User: The target is an Imm33 domain-containing immunity protein from Paenibacillus: MLNYQNKKKYFLSADQIVQFIDSNEGCIASDRITVDGCKVGFMYREEVSGSPYPDSGWRFMAGDENEEYMDNADNHAIYLVNTICNYDPDIIPFLHSPPGTAFIRNERGALVLDKEWEEPDE

The starting binder is this nanobody: EVQLVESGGGLVQPGGSLRLSCTASGMISNILVMGWYRQAPGNQRELAATIDKNGTLKYADSVKGRFTISRDKNTVYLQMNSLKPEDTAVYYCHLVQSYGHGPIDDYWGQGTQVTVSS

This is the structural model for those sequences.
């Protein structure tokens, strides 16, 4: 099951979504972005296989999620990558980056390569 | 709300053929993937074949060359040739779509039994 049915109120409505990228790939994003309207503070791309949707491998967080929030699957969902581009167009230049890369938003508000990030085993 | 209606399962002898079909109806929007998964007793549900919005096909290694997936609008087909006893399973139609603003959703059919036996 890709997404469990949620009655969430999304920060952007359907008429606010425009096409920024010509892709039908999906991703995972935290509710901090799609429900609370935060910009992307951390994003990483993992290797994927066996996903039942066209999975880009991208995972997006606001960066302020504590462990309890992150551990609750209901605080996340699967979206088109284009949907997340609407919440934060700053991600667009980085979407071509290969699996195994991660970016973090610095104090100046720029997404920069997180050289210390390592994809978790398994 | 989306409803998937499957047909075409049945009993065949080894080497025989079956054609499964599945029609999606209801609240259809941007269909990203349609396909077939199968589950034999005691096993996990596994991918058999999928076709995405771009026409890209994916097959399980065990069915390549024997199964052909195709799609016509909201209907997906699985042509199953040269059937073997190990193809015996319940075959489930699967649809993945997006409305663009909300999450990607998926839907499953009830499943149709395919039995390959001498």
């Amino acid at each position: 099951m890709l997404n469990y049915q949620n009655k969430k109120k999304y920060f952007l409505s359907a008429d606010q979504i425009v096409q920024f990228i010509d892709s039908n790939e999906g991703c995972i994003a935290s509710d901090r972005i799609t429900v609370d309207g935060c910009k992307v503070g951390f994003m990483y791309r993992e290797e994927v296989s066996g996903s039942p949707y066209p999975d880009s491998g991208w995972r997006f967080m606001a960066g302020d999620e504590n462990e309890e929030y992150m551990d609750n699957a209901d605080n996340h969902a699967i979206y088109l990558v284009n949907t997340i581009c609407n919440y934060d167009p700053d991600i667009i230049p980085f979407l071509h980056s290969p699996p195994g890369t991660a970016f973090i938003r610095n104090e100046r508000g720029a997404l920069v390569l997180d050289k210390e990030w390592e994809e978790p085993d398994e | 709300e989306v409803q998937l209606v499957e047909s075409g399962g049945g009993l065949v002898q080894p080497g025989g053929s079956l054609r499964l079909s599945c029609t999606a109806s209801g609240m259809i929007s941007n269909i990203l993937v349609m396909g077939w998964y199968r589950q034999a007793p005691g096993n996990q549900r596994e991918l058999a074949a999928t076709i995405d919005k771009n026409g890209t096909l994916k097959y399980a290694d065990s069915v390549k060359g024997r199964f052909t997936i195709s799609r016509d609008k909201n209907t997906v087909y699985l042509q199953m040739n040269s059937l073997k006893p190990e193809d015996t399973a319940v075959y489930y139609c699967h649809l993945v779509q997006s409305y663009g603003h909300g999450p990607i959703d998926d839907y499953w059919g009830q499943g149709t039994q395919v039995t390959v036996s001498s």

Where do they meet?

Advisor: Numbering sequentially along each chain, the binder's CDR3 lies along the target's Ile78–Leu80 strand and reaches its N-terminal residues, Ala14 and Thr83. CDR1 touches target Pro54 and Leu80, and CDR2 touches Asn24. All structures here are computed models, and the binding outcomes are predictions drawn from them, not measurements.

User: Is p.Leu32Ser/p.Ser98Met/p.Asp106Phe an improvement over the starting template?

Advisor: No, it's predicted to be a large step backward. In the template, CDR1's Leu32 rests on target Pro54 and Leu80, while CDR3's Ser98 touches Leu80 and Asp106 hydrogen-bonds to the Leu2 backbone. The variant has no reliable placement, so its contacts are unknown.

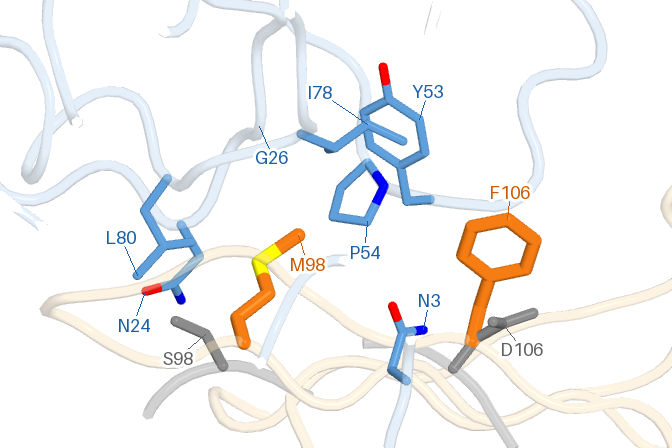
Binder p.Asp106Phe and p.Ser98Met, old side chains gray and new orange, with target Tyr53, Ile78 and Leu80 in blue. Throughout, dashed lines are the polar contacts of just the one model drawn; some don't hold up in repeat predictions, and the text doesn't count them.

User: Rank p.Asn30Phe/p.His101Arg/p.Ile104Trp against the template.

Advisor: The template is predicted to bind far more strongly. Its Asn30 in CDR1 grazes target Asn24, His101 touches Ala14, and Ile104 pairs backbones with Ile78 while lying against the strand. The variant docks uncertainly, perhaps because tryptophan crowds that pairing.

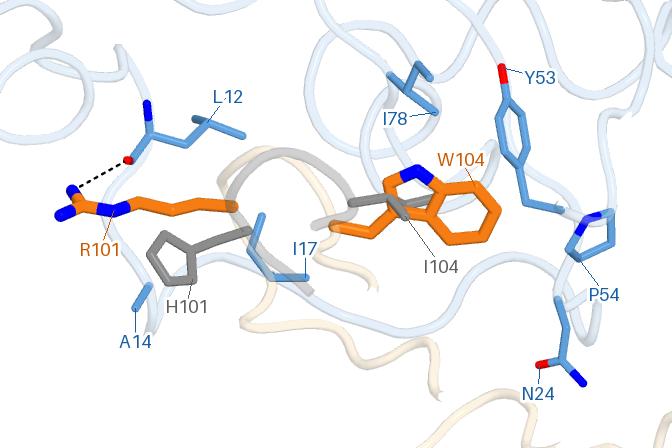
Binder p.Ile104Trp and p.His101Arg with target Ala14 and Ile78.

User: How does binding shift, if at all, with p.Leu32Tyr/p.Lys53Leu?

Advisor: Predicted binding drops sharply. Tyr32 keeps target Leu80 but loses Pro54, while CDR2's Leu53 touches Asn24 as lysine does. The binder moves, and CDR3 gains contact with target Tyr10 and Tyr87 but releases Asn3. The larger ring at 32 may fit poorly.

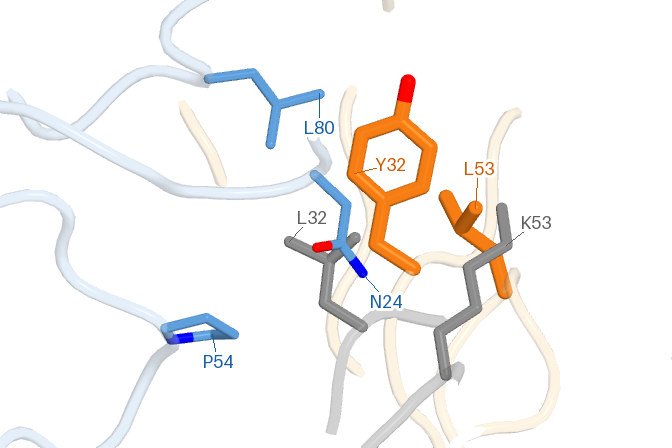
Binder p.Leu32Tyr and p.Lys53Leu with target Asn24, Pro54 and Leu80.

User: Is p.Leu32Ala/p.Ser98Asn predicted to be the better binder?

Advisor: No, it's predicted much worse. Ala32 makes no lasting contact, probably being too short, though Asn98 still meets target Leu80. CDR3 again releases Asn3, and a new hydrogen bond from binder Asp52 to target Asn24 apparently cannot compensate.

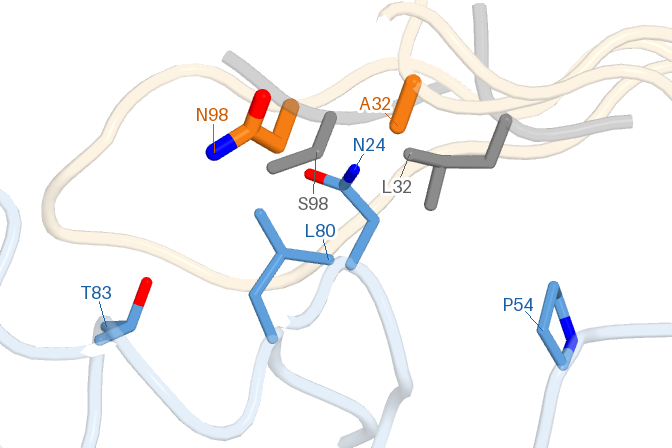
Binder p.Leu32Ala and p.Ser98Asn with target Pro54 and Leu80.

User: Does p.Lys53Phe/p.Gly100Pro improve on the template?

Advisor: Yes, the prediction is an improvement, and this becomes the template. Phe53 keeps target Asn24 and adds Pro54, a natural partner for an aromatic ring. Pro100 retains glycine's backbone hydrogen bond to Thr83 and may stiffen CDR3. Binder Asn30 gains a hydrogen bond to Asn24, while Leu32 leaves Leu80. Either mutation could be responsible.

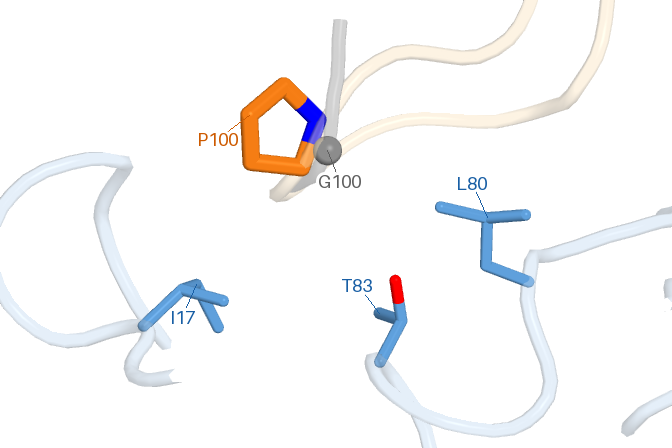
Binder p.Gly100Pro with target Ile17, Leu80 and Thr83.

User: Which binds more strongly, p.His94Phe/p.Val96Ala/p.Pro100Asp or the template?

Advisor: The template, by a wide predicted margin. In CDR3, Phe94 sits more firmly on target Pro52 than histidine does, but Ala96 loses valine's light touch on Pro52 and Tyr53. Asp100 keeps the Thr83 bond yet puts a charge against hydrophobic Ile17, which may be costly.

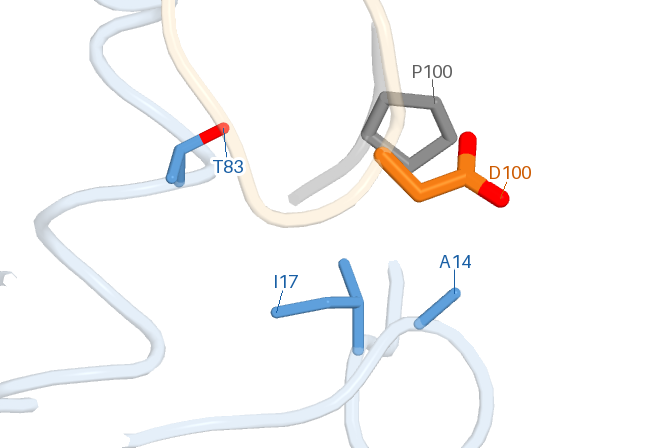
Binder p.Pro100Asp with target Ala14, Ile17 and Thr83.

User: What happens to binding with p.Ser98Leu/p.Gly102Thr/p.Asp105Thr?

Advisor: It falls steeply in the prediction, with no dependable docking. In the template's CDR3, Ser98 meets target Leu80, Gly102 skims Tyr10 and Tyr79, and Asp105 skims Leu2 and Asn3. Glycine may permit a backbone shape that threonine resists.

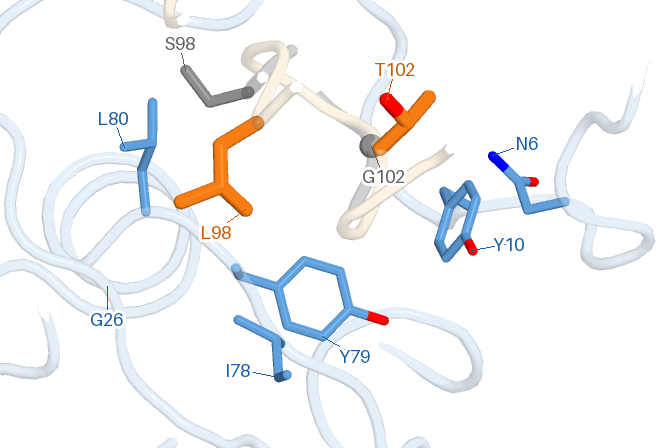
Binder p.Ser98Leu and p.Gly102Thr with target Tyr10, Tyr79 and Leu80.

User: Would p.Leu32His/p.Phe53Trp/p.Ser98Glu be the better binder?

Advisor: No, it's predicted far worse, and its position is unresolved. The template's Leu32 and Phe53 both cover target Asn24 and Pro54, where bigger rings might compete for room. Glu98 would also bring a charge beside nonpolar Leu80.

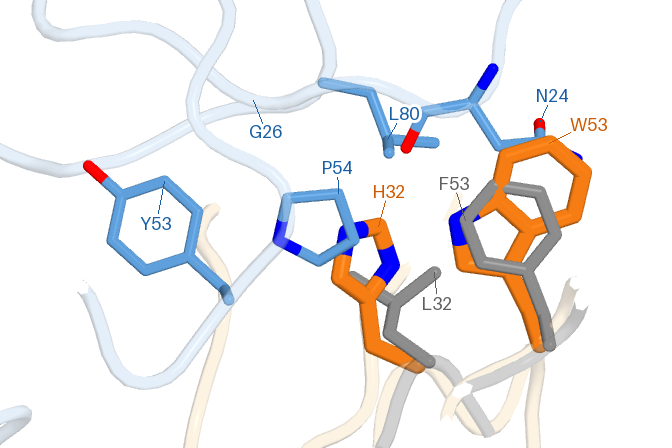
Binder p.Leu32His and p.Phe53Trp with target Asn24 and Pro54.

User: Is p.Val33Tyr/p.Ile104Gln/p.Asp106Leu an improvement?

Advisor: No, it's a predicted step backward. CDR1's Tyr33 keeps target Pro54 and adds a hydrogen bond to the Tyr53 backbone. Leu106 trades a faint Leu2 contact for Pro52, Tyr53 and Ile78. However, Gln104 keeps the backbone pairing but loses Tyr53 and Leu80, and binder Leu32 and Phe53 leave Pro54. Those nonpolar losses may outweigh the gains.

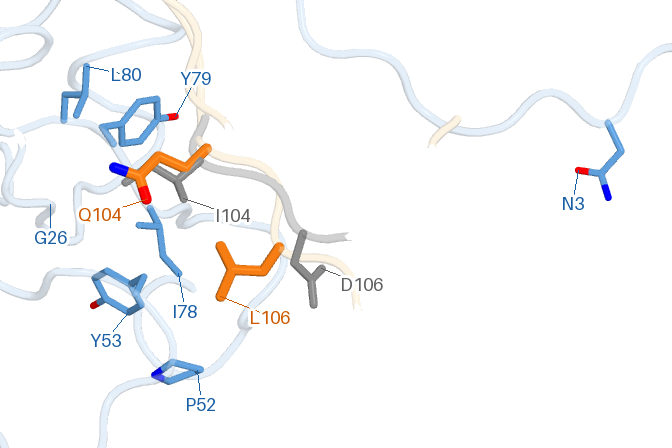
Binder p.Ile104Gln and p.Asp106Leu with target Pro52, Tyr53 and Ile78.

User: How does p.Phe53Lys/p.Pro100Leu/p.Ile104Tyr rank against the template?

Advisor: The template is expected to be much stronger, and the variant finds no convincing fit. It removes both the ring on target Pro54 and the proline near Thr83, and puts a bulky aromatic at the Ile78 pairing. Any of these could hurt.

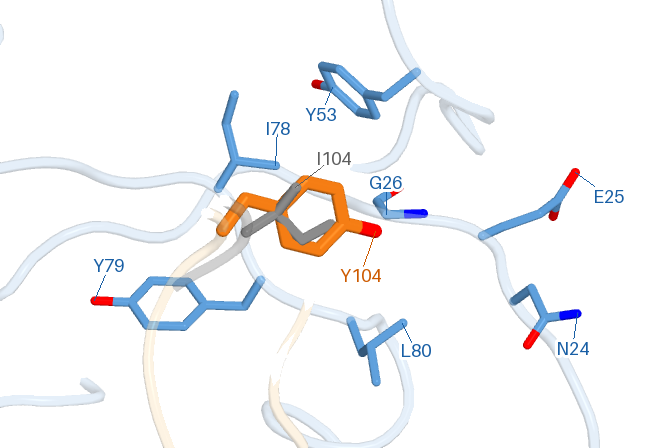
Binder p.Ile104Tyr with target Tyr53, Ile78 and Leu80.

User: Does binding shift with p.His94Trp/p.Pro100Leu/p.Asp106Trp?

Advisor: It shifts downward in the model. Both tryptophans replace faint contacts with packing on target Pro52, Trp106 also reaches Ile78, and Leu100 keeps the Thr83 bond. The contacts don't explain the decline.

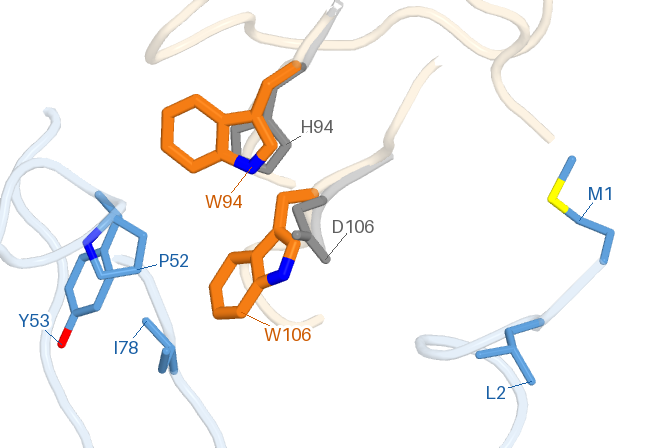
Binder p.Asp106Trp and p.His94Trp with target Pro52 and Ile78.

User: Is p.Phe53Tyr/p.His94Asn/p.Ile104Val predicted to bind better?

Advisor: No, it's predicted comparable, so the template stays. Binder Tyr53 keeps phenylalanine's contacts and adds a hydrogen bond to the target's Asn24 backbone, while Asn94 loses touch with Pro52. Val104 gives up target Tyr53 and Leu80 but keeps the Ile78 pairing and bonds to Asn3. A smaller branched side chain seems tolerable there.

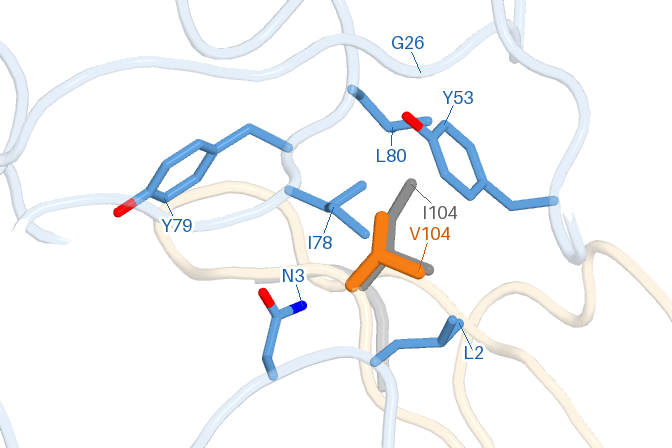
Binder p.Ile104Val with target Asn3, Ile78 and Tyr79.

User: Is p.Ser98Val/p.His101Phe/p.Asp106Leu an improvement over the template?

Advisor: Yes, a predicted improvement, and it is carried forward. Val98 offers target Leu80 a nonpolar partner, Phe101 keeps histidine's contacts with Ser13 and Ala14, and Leu106 moves onto Pro52 and Tyr53. The binder shifts, bringing His94 and framework Trp108 onto Pro52, while Asn30 and Leu32 loosen. Better hydrophobic matching is plausible, though Leu106 also appears in a weaker combination.

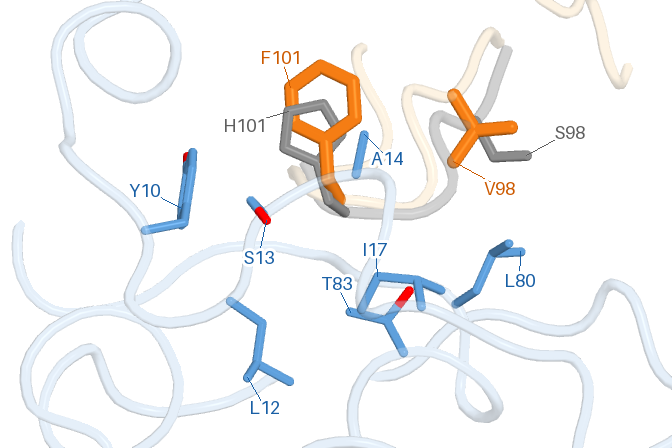
Binder p.His101Phe and p.Ser98Val with target Ser13, Ala14 and Leu80.

User: Rank p.Leu32Tyr/p.Val96Asn/p.Phe101Leu against this template.

Advisor: The template is predicted far stronger, and the variant has no trustworthy placement. It enlarges Leu32, now only brushing the target, swaps the valine on target Tyr53 for a polar residue, and removes the ring on Ala14. Their effects can't be separated.

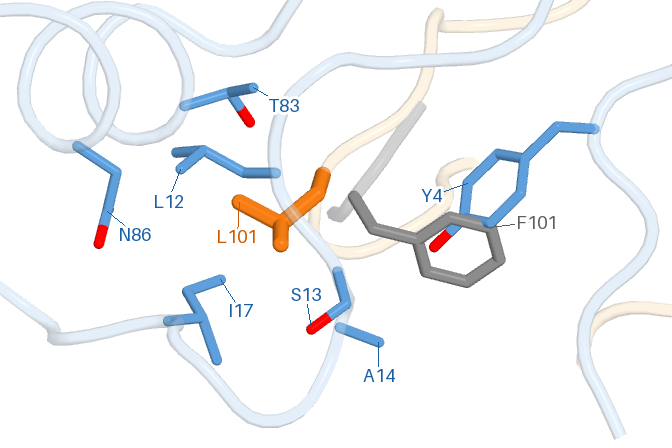
Binder p.Phe101Leu with target Leu12, Ala14 and Ile17.

User: Which way does binding move with p.Pro100Phe/p.Pro103Tyr/p.Leu106Ile?

Advisor: Downward, according to the prediction. Phe100 loses proline's slight contact with target Ile17. In CDR3, Tyr103 keeps Tyr79 and exchanges Gln5 and Tyr10 for Asn6 and Ala77, while Ile106 matches leucine's contacts. Backbone bonds to Thr83 and Leu80 appear, so the contacts give no clear reason. Losing the prolines may loosen the loop.

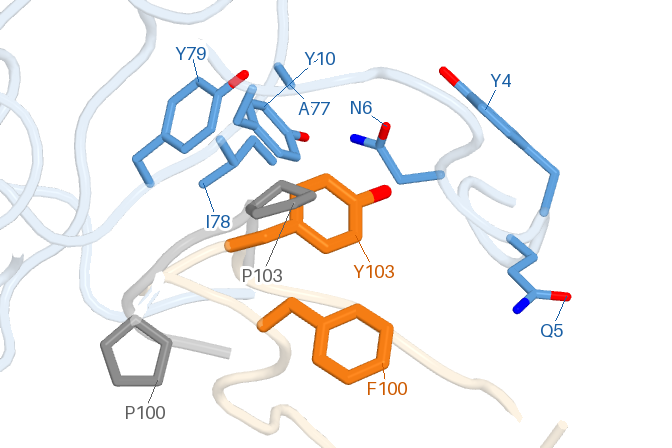
Binder p.Pro103Tyr and p.Pro100Phe with target Asn6, Ala77 and Tyr79.

User: Is p.His94Leu/p.Gly102Trp/p.Ile104Tyr the better binder?

Advisor: No, it's predicted much worse, without a credible docked position. Leucine cannot make the His94 side-chain hydrogen bond to the target's Pro52 backbone, and large rings at 102 and 104 may obstruct CDR3's approach to the Ile78–Leu80 strand.

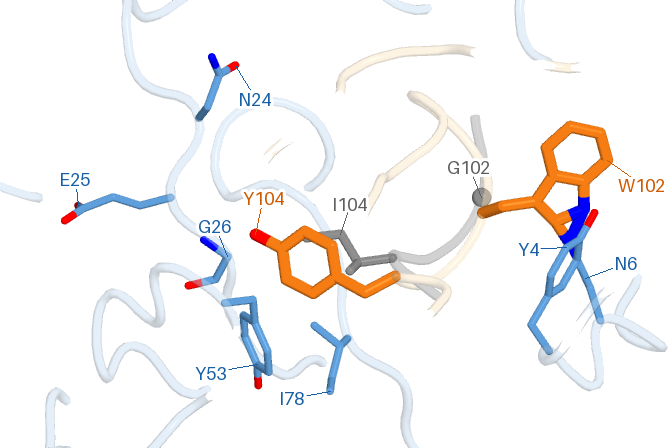
Binder p.Ile104Tyr and p.Gly102Trp with target Asn6, Tyr53 and Ile78.

User: Does p.Asn54Arg/p.Gln97Asp/p.Pro103Leu improve on the template?

Advisor: Yes, it's predicted to, and it becomes the template. CDR2's Arg54 just reaches target Asn24, and CDR3's Asp97, like glutamine, has no stable contact. Leu103 keeps Tyr79 but leaves Gln5 and Tyr10. Meanwhile, Phe101 gains target Leu12 and Ile17, and Leu32 regains Pro54, suggesting the benefit comes indirectly from a resettled loop.

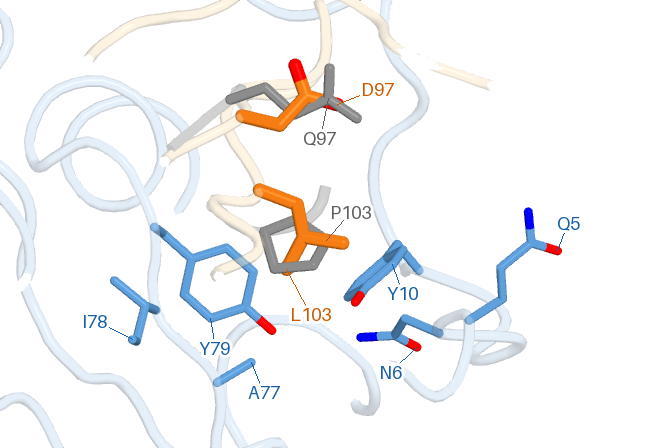
Binder p.Pro103Leu and p.Gln97Asp with target Gln5, Tyr10 and Tyr79.

User: Which is stronger, p.Phe53Leu/p.Leu103Phe or the template?

Advisor: Neither; they look equivalent in the prediction, so the template stays. Leu53 has a lighter hold on target Asn24, while Phe103 keeps Tyr79 and adds Asn6 and Ala77. The changes may offset each other, or both may matter little.

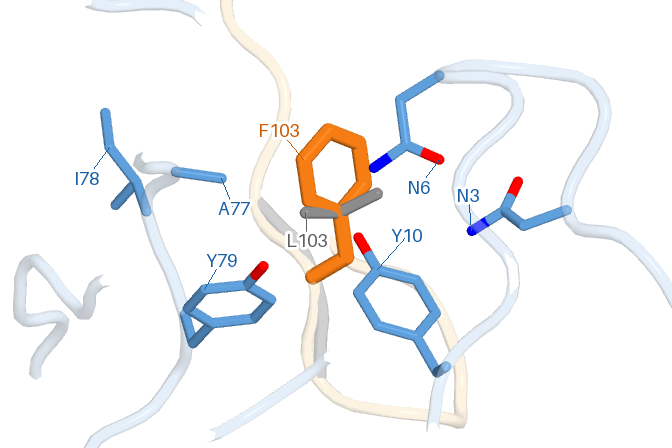
Binder p.Leu103Phe with target Asn6, Ala77 and Tyr79.

User: How does binding shift with p.Leu32Phe/p.Val98Trp/p.Leu103Ile?

Advisor: Predicted binding falls a long way. Phe32 keeps target Pro54 and adds Asn24, Trp98 stays on Leu80, and Ile103 adds Tyr10 to Tyr79. But binder Phe101 loses Leu12, Ile17 and Tyr79, so the added bulk may dislodge the tip of CDR3.

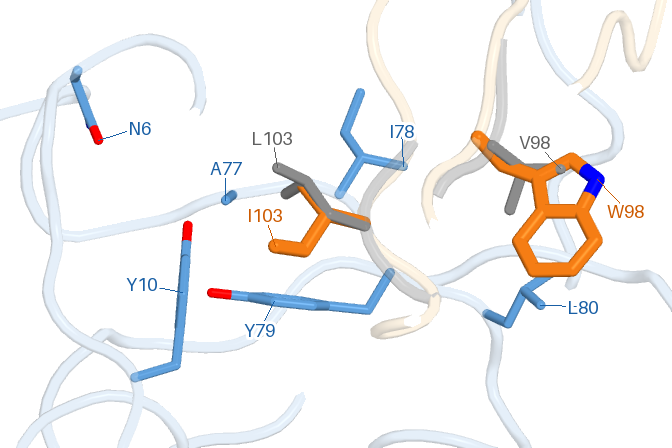
Binder p.Leu103Ile and p.Val98Trp with target Tyr10, Tyr79 and Leu80.

User: Which design is best overall?

Advisor: The one carrying p.Lys53Phe/p.Asn54Arg/p.Gln97Asp/p.Ser98Val/p.Gly100Pro/p.His101Phe/p.Pro103Leu/p.Asp106Leu is predicted to bind far better than the start, with a confidently modeled interface: EVQLVESGGGLVQPGGSLRLSCTASGMISNILVMGWYRQAPGNQRELAATIDFRGTLKYADSVKGRFTISRDKNTVYLQMNSLKPEDTAVYYCHLVDVYPFGLIDLYWGQGTQVTVSS

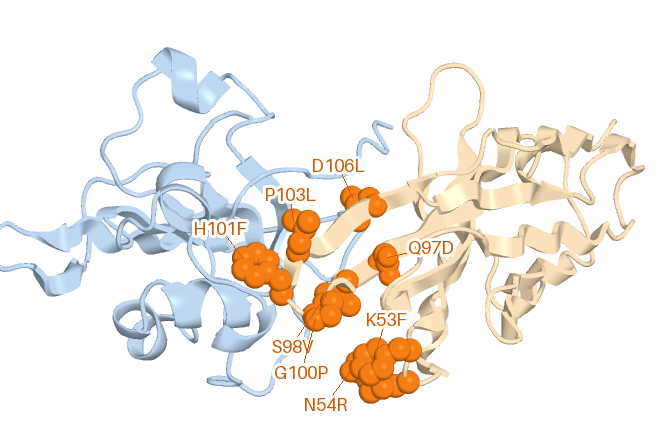
The final complex, with the target pale blue, the binder pale orange and side chains differing from the start as orange spheres.

User: What does this target want from a binder?

Advisor: The predictions favor a CDR3 that pairs with the target's strand, binder Gly102 with Leu80 and Ile104 with Ile78, flanked by nonpolar side chains. Binder Phe101 sits among target Tyr10, Leu12, Ala14, Ile17, Tyr79, Thr83 and Tyr87. Val98 covers Leu80, and leucine or phenylalanine at 103 covers Tyr79. Binder Tyr37, His94, Val96, Leu106 and Trp108 gather around the target's Pro52–Tyr53 loop, with Leu32 and Val33 on Pro54 and Phe53 on Asn24.

Since every step combines mutations, single-position preferences are inferences. The predictions favor keeping leucine at 32, valine at 96, proline at 100, glycine at 102 and isoleucine or valine at 104. They disfavor long or bulky side chains at 98 and aromatics at 104, and extra contacts alone don't ensure stronger predicted binding.